The starting design was a 73-residue minibinder that laid one strand and one helix against a MaoC-like domain-containing protein from Actinomycetota.

Target sequence: MDPGTLIPPLLRRIELPDMIAYAGATWDWHRLHYAPEGLDRPVVDGQLFGALLAEQLQNWLGPRARVVRLRFRFRSMVFAGETVRCTGRVTGHDGGLITVEQQVEVVEDGRVAVAPAGAEVRPG

Starting binder: MPPGTTVTILFEDENISDLFHILPLILDAAERLVLAGQRGDPVDRARVELPDGLVADLRRRGLEVDVRVRPAN

Structure prediction before any mutation:
Amino acid sequence: MDPGTLIPPLLRRIELPDMIAYAGATWDWHRLHYAPEGLDRPVVDGQLFGALLAEQLQNWLGPRARVVRLRFRFRSMVFAGETVRCTGRVTGHDGGLITVEQQVEVVEDGRVAVAPAGAEVRPG
Amino acid sequence: MPPGTTVTILFEDENISDLFHILPLILDAAERLVLAGQRGDPVDRARVELPDGLVADLRRRGLEVDVRVRPAN
């Protein structure tokens, strides 16, 4: 696996049912309808992006891949109805452990929701 | 999650398919710690407190998870 190799991207339009399912899992119902002052729409919970980035890795390496490390730097808000694109590339390979850099971007206007993000993983 | 926050999670060696139910809970716990610190509440910066059910699941698997949080600035 050569450094620079792009990993398959994942696109996801974030809709209210997705946010409801996640809120139930974390028991944080207050965030579903919160629109901070000056904002018109509910803000997507950052924890959802962690799940999407893990899904990106699973789509790439399969369900038996092993994870040693995950990292997320959260940057910008994303609102219900927007589409995110998870992208990434291999940045290193040592002793069977692959290092990847990932990010989450908002398709509509190019905002960066999470960057840098990434993982240290082994193929299953 | 407050913008600028970095969360790093170290696993011993975890199957990725098993992470989908625990990862949102880990990140929620990290966010709660950051928000508590922003409010000036006393926080234990040595370890993110995880929900009891998650702690029980990790113990049954014989796994340790090291979660570090760095707020903005």
């Amino acid at each position: 696996m050569d450094p620079g190799t792009l990993i398959p991207p994942l696109l996801r339009r974030i809709e209210l049912p997705d946010m409801i399912a996640y809120a139930g899992a974390t028991w944080d119902w207050h965030r579903l309808h919160y629109a901070p002052e000056g904002l018109d729409r509910p803000v997507v919970d950052g924890q959802l992006f962690g799940a999407l980035l893990a899904e990106q890795l699973q789509n790439w390496l399969g369900p038996r891949a092993r994870v040693v490390r995950l990292r997320f730097r959260f940057r910008s808000m994303v609102f219900a109805g927007e589409t995110v694109r998870c992208t990434g590339r291999v940045t290193g390979h040592d002793g069977g452990l692959i290092t990847v850099e990932q990010q989450v971007e908002v398709v509509e206007d190019g905002r960066v929701a999470v960057a840098p993000a990434g993982a240290e993983v082994r193929p299953g | 999650m407050p913008p600028g926050t970095t969360v790093t999670i170290l696993f011993e060696d975890e199957n990725i398919s098993d992470l989908f139910h625990i990862l949102p809970l880990i990140l929620d716990a990290a966010e709660r710690l950051v928000l508590a610190g922003q409010r000036g509440d006393p926080v234990d910066r040595a370890r993110v407190e995880l929900p009891d059910g998650l702690v029980a699941d990790l113990r049954r698997r014989g796994l340790e998870v090291d979660v570090r949080v760095r707020p903005a600035n």

The binder's first strand paired through backbone hydrogen bonds with target V68, L70, F72 and F74. Its helix ran alongside, with I16 near target L57 and V67, L23 and L27 against target F72, and E31 forming a salt bridge with target R31. All structures and binding effects here are model predictions, and experiments might show otherwise. Each variant was compared with the parent sequence, the best design up to that point.

## Variant 1: I16L/P24A

I16 sat among target A54, L57, Q58, P63, A65 and V67, while P24 touched target Y22. The pair was predicted to boost binding, and this became the parent sequence. L16 kept all those neighbors except P63, and A24 met target Q47. Removing a proline may have steadied the helix, though neither substitution was tested alone.

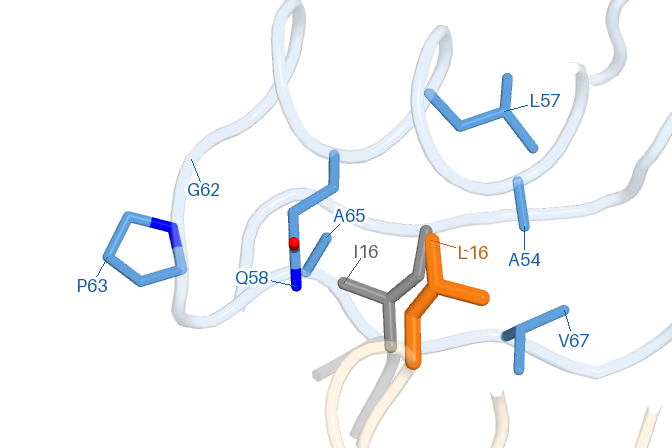
I16L near target L57, Q58 and V67, with the old side chain gray, the new one orange and target residues blue. Only one of the repeated predictions is pictured each time, with dashes for its possible hydrogen bonds; some don't hold up in repeat predictions, and the text doesn't count them.

## Variant 2: F11Y/L16A

F11 rested on target V67, V68 and L70, and L16 occupied the adjoining patch. Predicted affinity was far lower, and the model could not place the binder reliably. Adding a hydroxyl and shortening the leucine may both have weakened hydrophobic packing.

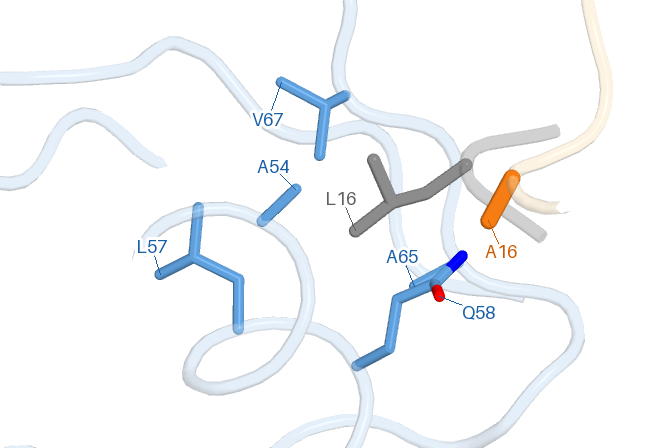
L16A beside target A54, L57 and V67.

## Variant 3: E31D

E31 formed the salt bridge with target R31. Shortening it by one methylene was predicted to diminish binding sharply. No dependable arrangement emerged, which suggests that keeping the charge could not make up for lost reach or aspartate's poorer fit in a helix.

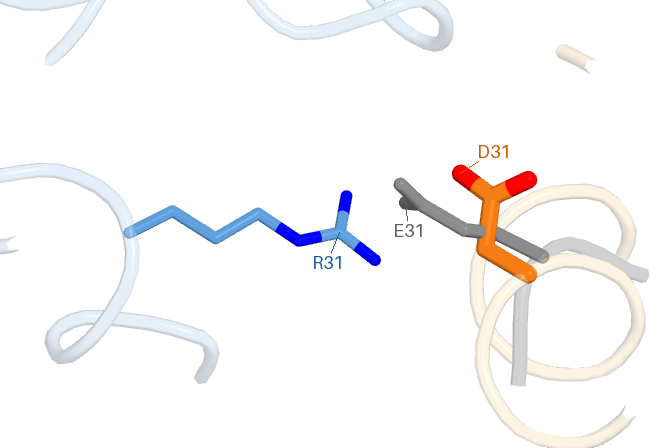
E31D near target R31, overlaid on the parent's pose.

## Variant 4: L16P/H21E/L27V

L16 lay by target L57 and V67, H21 grazed target A25, and L27 touched target Q47 and F72. Predicted binding was reduced. V27 kept both partners, but neither P16 nor E21 held a consistent contact. Proline lacks an amide hydrogen, which could explain the lost backbone bond to target A65.

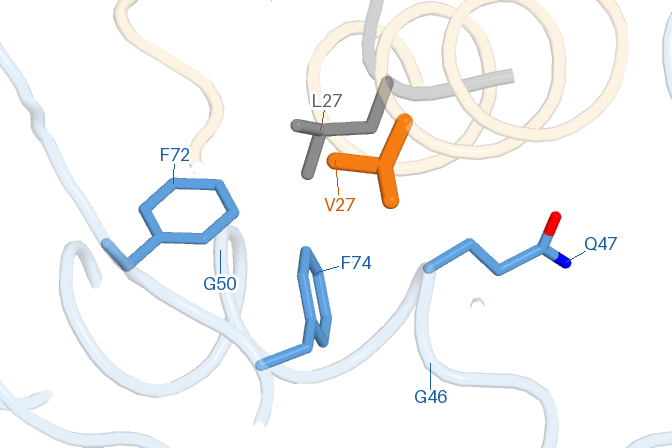
L27V beside target Q47 and F72.

## Variant 5: M1Q

The binder's first residue leaned on target F74. With glutamine there, the design was more likely to bind, by the model, and M1Q was carried forward. Q1 still touched F74, now joined by binder T5, while binder D13 lost a salt bridge to target R66. These mixed shifts did not clearly explain the gain.

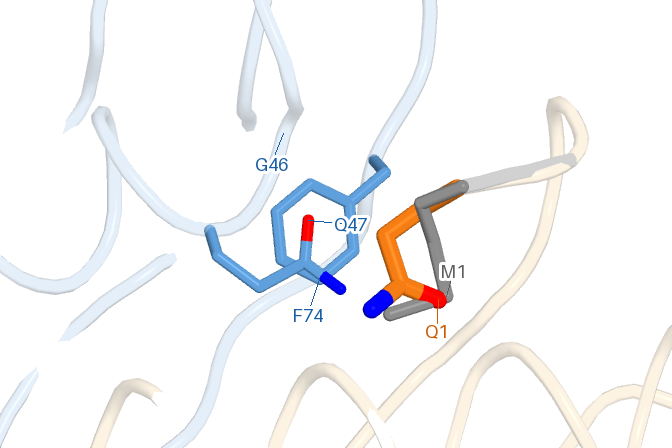
M1Q near target Q47 and F74.

## Variant 6: E14I/A24P

In the new parent sequence, E14 had no consistent partner and A24 touched target Y22. Predicted affinity fell steeply, leaving the binder's position uncertain. Proline probably disrupted the helix, consistent with variant 1, although its effect was not isolated.

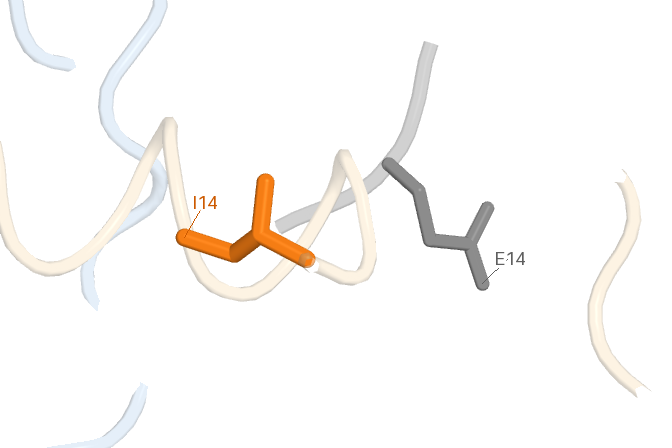
E14I overlaid on the parent's pose, with no target residue close enough to draw.

## Variant 7: V7D

V7 hydrogen-bonded to target F72, backbone to backbone. Aspartate made the design far less likely to bind, by the model, which found no convincing complex. A charged residue that forms strands poorly probably did not suit this pairing beside aromatic rings.

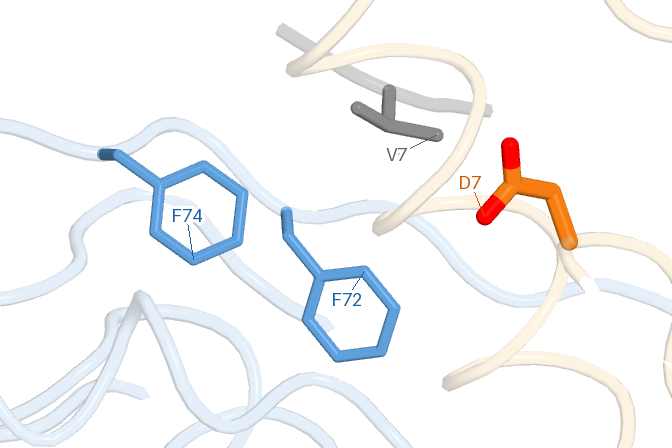
V7D near target F72 and F74, overlaid on the parent's pose.

## Variant 8: L16I/E49P

L16 had no stable target contact in this parent sequence, nor did E49 in the binder's second strand. Together the substitutions greatly reduced predicted binding, and no reliable placement remained. A strand proline may have damaged the binder's own fold.

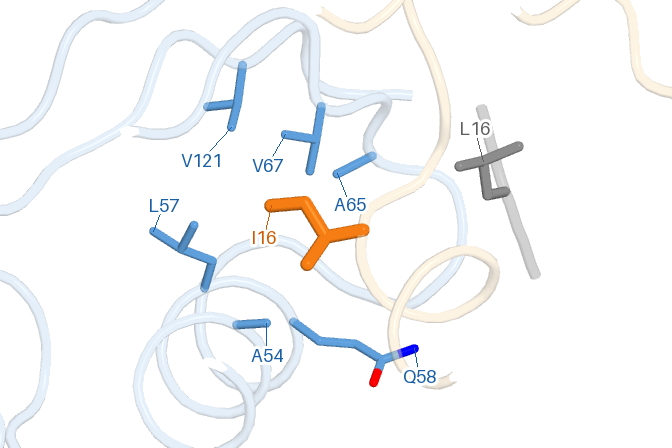
L16I near target L57 and V67, overlaid on the parent's pose.

## Variant 9: E14I/L16I/A24P

Of these positions, only A24 consistently touched the target, at Y22. Predicted affinity was much lower, with no settled binding mode. Adding L16I did not rescue the substitutions of variant 6, and the helix proline remained a plausible cause.

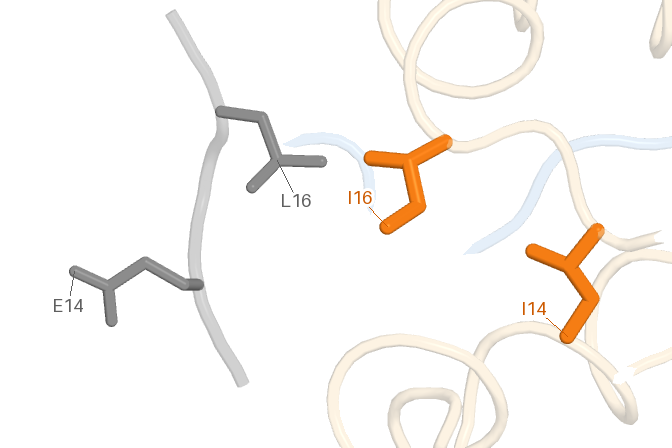
E14I/L16I overlaid on the parent's pose, with no target residues drawn.

## Variant 10: L27M/D28N

L27 contacted target Q47, F72 and F74. Binder D28 paired with target R31 while lying near the target's own D28. The changes were predicted to diminish binding severely, and the complex became uncertain. Losing the salt bridge or leucine's shape may have outweighed any relief of charge repulsion.

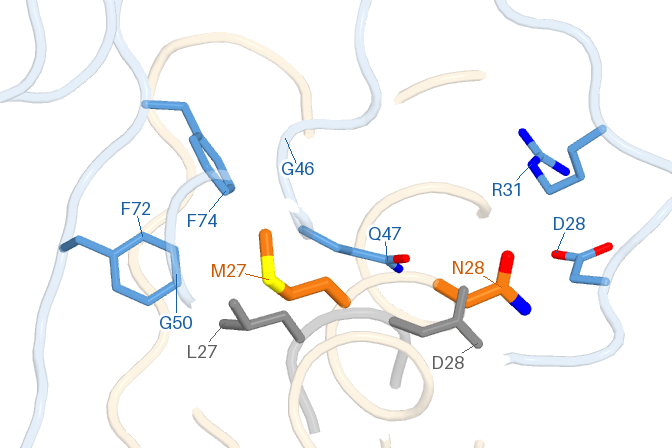
L27M/D28N among target D28, R31, Q47 and F72.

## Variant 11: T6Y/V7F/E31W

T6 touched target R71, V7 paired with target F72, and E31 bonded to target R31 and Q47. Predicted binding was essentially unchanged, so the parent sequence stayed. Y6 spread across target R71 to R73, F7 kept its backbone bond and added packing against target F72, and W31 met target G46. The extra packing may have offset the lost salt bridge.

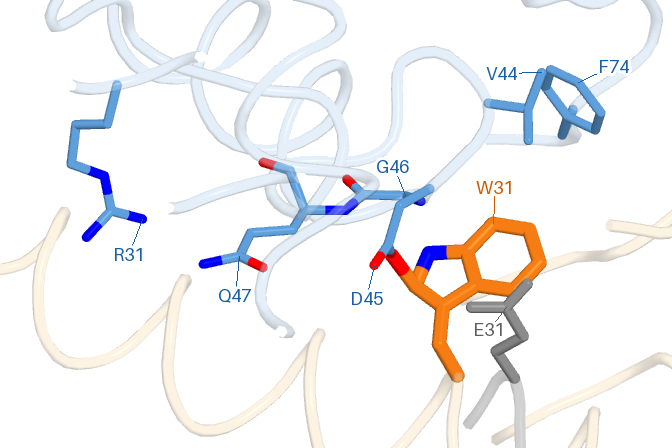
E31W near target R31, G46 and Q47.

## Variant 12: T6I/F20L

T6 lay against target R71, and F20 covered target A51, A54, E55 and Q58. This pair left predicted affinity about level and was not kept. I6 shifted to target R73, while L20 retained target A51 and A54, suggesting that position 20 did not require a ring.

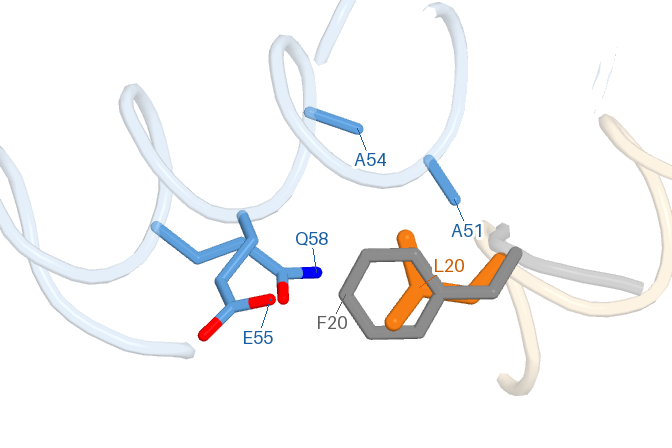
F20L beside target A51, A54, E55 and Q58.

## Variant 13: T6S/N15D/L23F

T6 touched target R71, N15 brushed target R66, and L23 sat on target L70 and F72. Predicted binding was strongly reduced. S6 moved to target R73, D15 gained a salt bridge with R66, and F23 left F72 while reaching target G50, A51 and A54. The larger ring may have crowded the helix, but the contacts did not establish a cause.

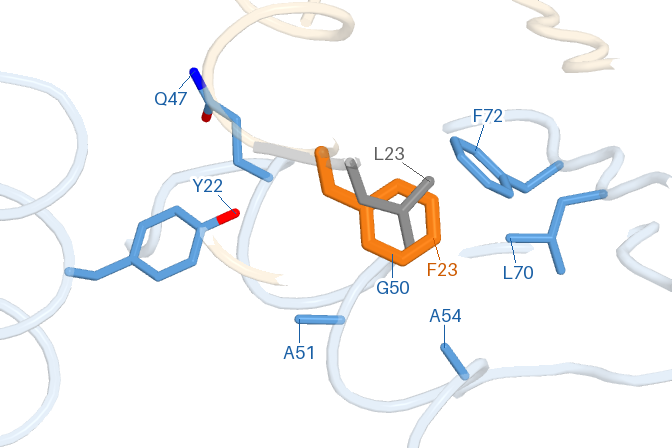
L23F among target G50, A54, L70 and F72.

## Variant 14: P3W/R32N

P3 skimmed target F74 and R75, while R32 paired with target D28 close to the like-charged target R31. By the model, the variant was about as likely to bind, and it was set aside. W3 reached target R75, S76 and M77, whereas N32 made only glancing contact. Gains and losses may have cancelled.

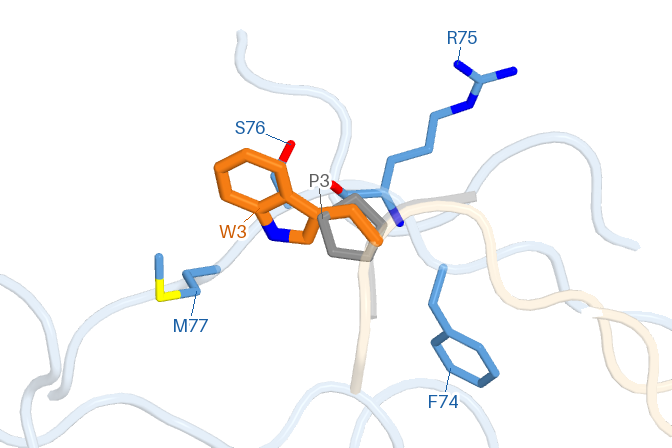
P3W beside target R75, S76 and M77.

## Variant 15: N15A/D28A/E31F

N15 lightly touched target R66, and binder D28 and E31 both formed salt bridges with target R31. Predicted affinity dropped sharply, and the binder could not be positioned with confidence. Removing both acidic partners of that arginine was a likely reason.

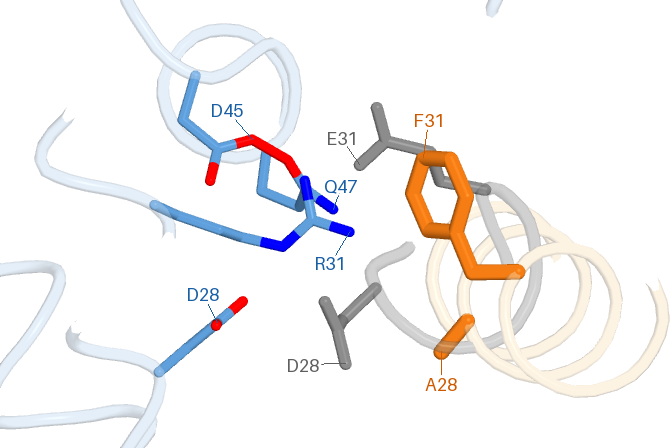
D28A/E31F near target D28, R31, D45 and Q47, overlaid on the parent's pose.

## Variant 16: Q1M/E14I/L16I

Q1 touched target F74, while E14 and L16 lacked steady partners. Predicted binding improved, making this the parent sequence. M1 kept the F74 contact. I14 packed against target V67 and bonded to its backbone, and I16 settled among target L57, Q58, P63, A65 and V67. The isoleucines may have anchored the turn into the helix. Both also appeared in variant 9, adding to the suspicion about its proline.

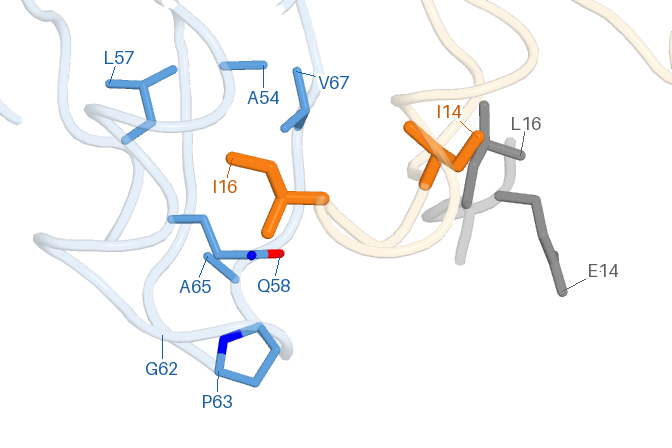
E14I/L16I near target L57, P63 and V67, with the old binder overlaid on the new pose.

## Variant 17: V7L/I16R/F20Y

V7 paired with target F72, I16 filled the patch by target L57, and F20 touched target A54, E55 and Q58. The combination was predicted to diminish binding greatly and gave no trustworthy complex. Arginine's charge and length probably suited the largely hydrophobic patch poorly.

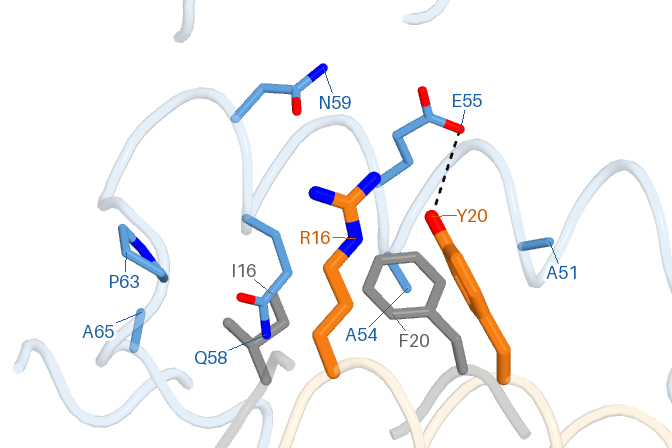
I16R/F20Y near target A54, E55, Q58 and P63.

## Variant 18: F20Y

Here only F20 changed, on its seat over target A54, E55 and Q58. Predicted affinity held about steady, and the parent sequence was retained. Y20 contacted target A51 and E55. This tolerance pointed to I16R or V7L as the trouble in variant 17.

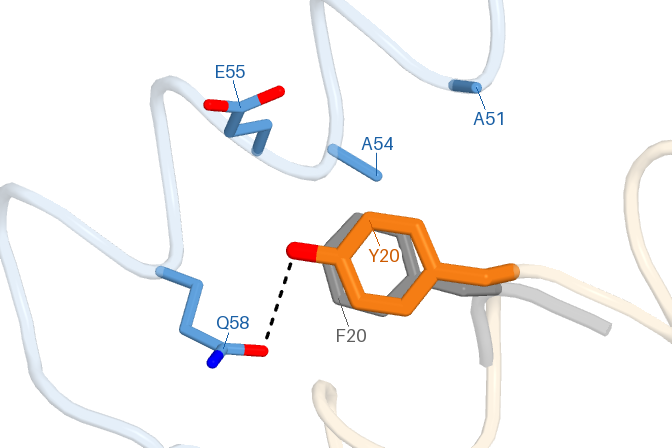
F20Y beside target A51 and E55.

## Variant 19: S17R

S17 touched target P63 and hydrogen-bonded to its backbone. Arginine made little difference to predicted binding and was not adopted. R17 kept only the packing, but binder N15 gained a bond to that backbone, perhaps compensating.

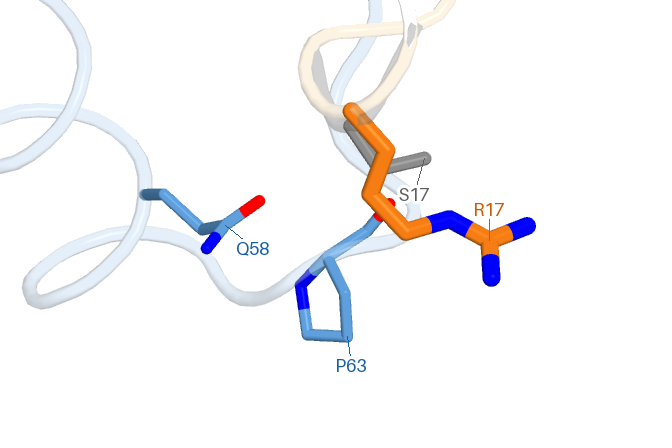
S17R near target Q58 and P63.

## What the target wants

The best design overall was variant 16: MPPGTTVTILFEDINISDLFHILALILDAAERLVLAGQRGDPVDRARVELPDGLVADLRRRGLEVDVRVRPAN

Positions 1 and 16 had returned to their starting residues, so it differed from the start only by E14I/P24A. Its predicted binding was far better, with a confidently modelled interface.

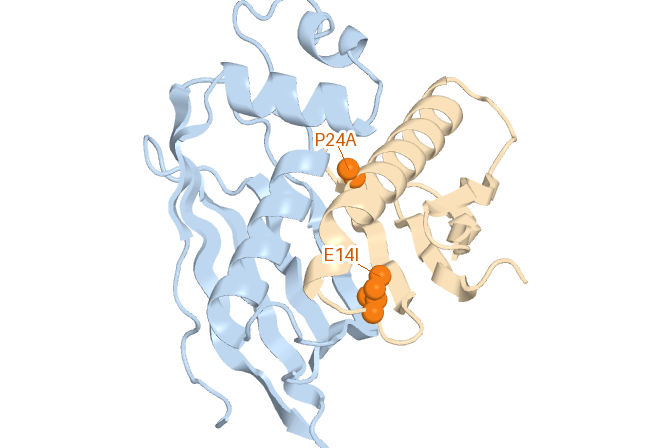
The final complex, with the target pale blue, the binder pale orange and the E14I/P24A side chains as orange spheres.

The predictions favored a binder strand, G4 through F11, paired along target V68 to F74, with a nonpolar residue at position 7. Beyond it, they favored isoleucines at 14 and 16 against target V67 and its surroundings, leucines at 23 and 27 over target F72, and helix-friendly alanine at 24. Acidic residues at binder 28 and 31 complemented target R31, with glutamate preferred to aspartate at 31, although tryptophan was tolerated there alongside aromatic strand substitutions. Positions 3, 6, 17, 20 and 32 accepted some variation.

The clearest things to avoid were aspartate at 7 or 31, each of which alone sharply lowered predicted affinity. Less directly, the combined variants argued against proline in the helix or second strand, a tiny or charged residue at 16, extra bulk at 23, and removing both acids facing target R31.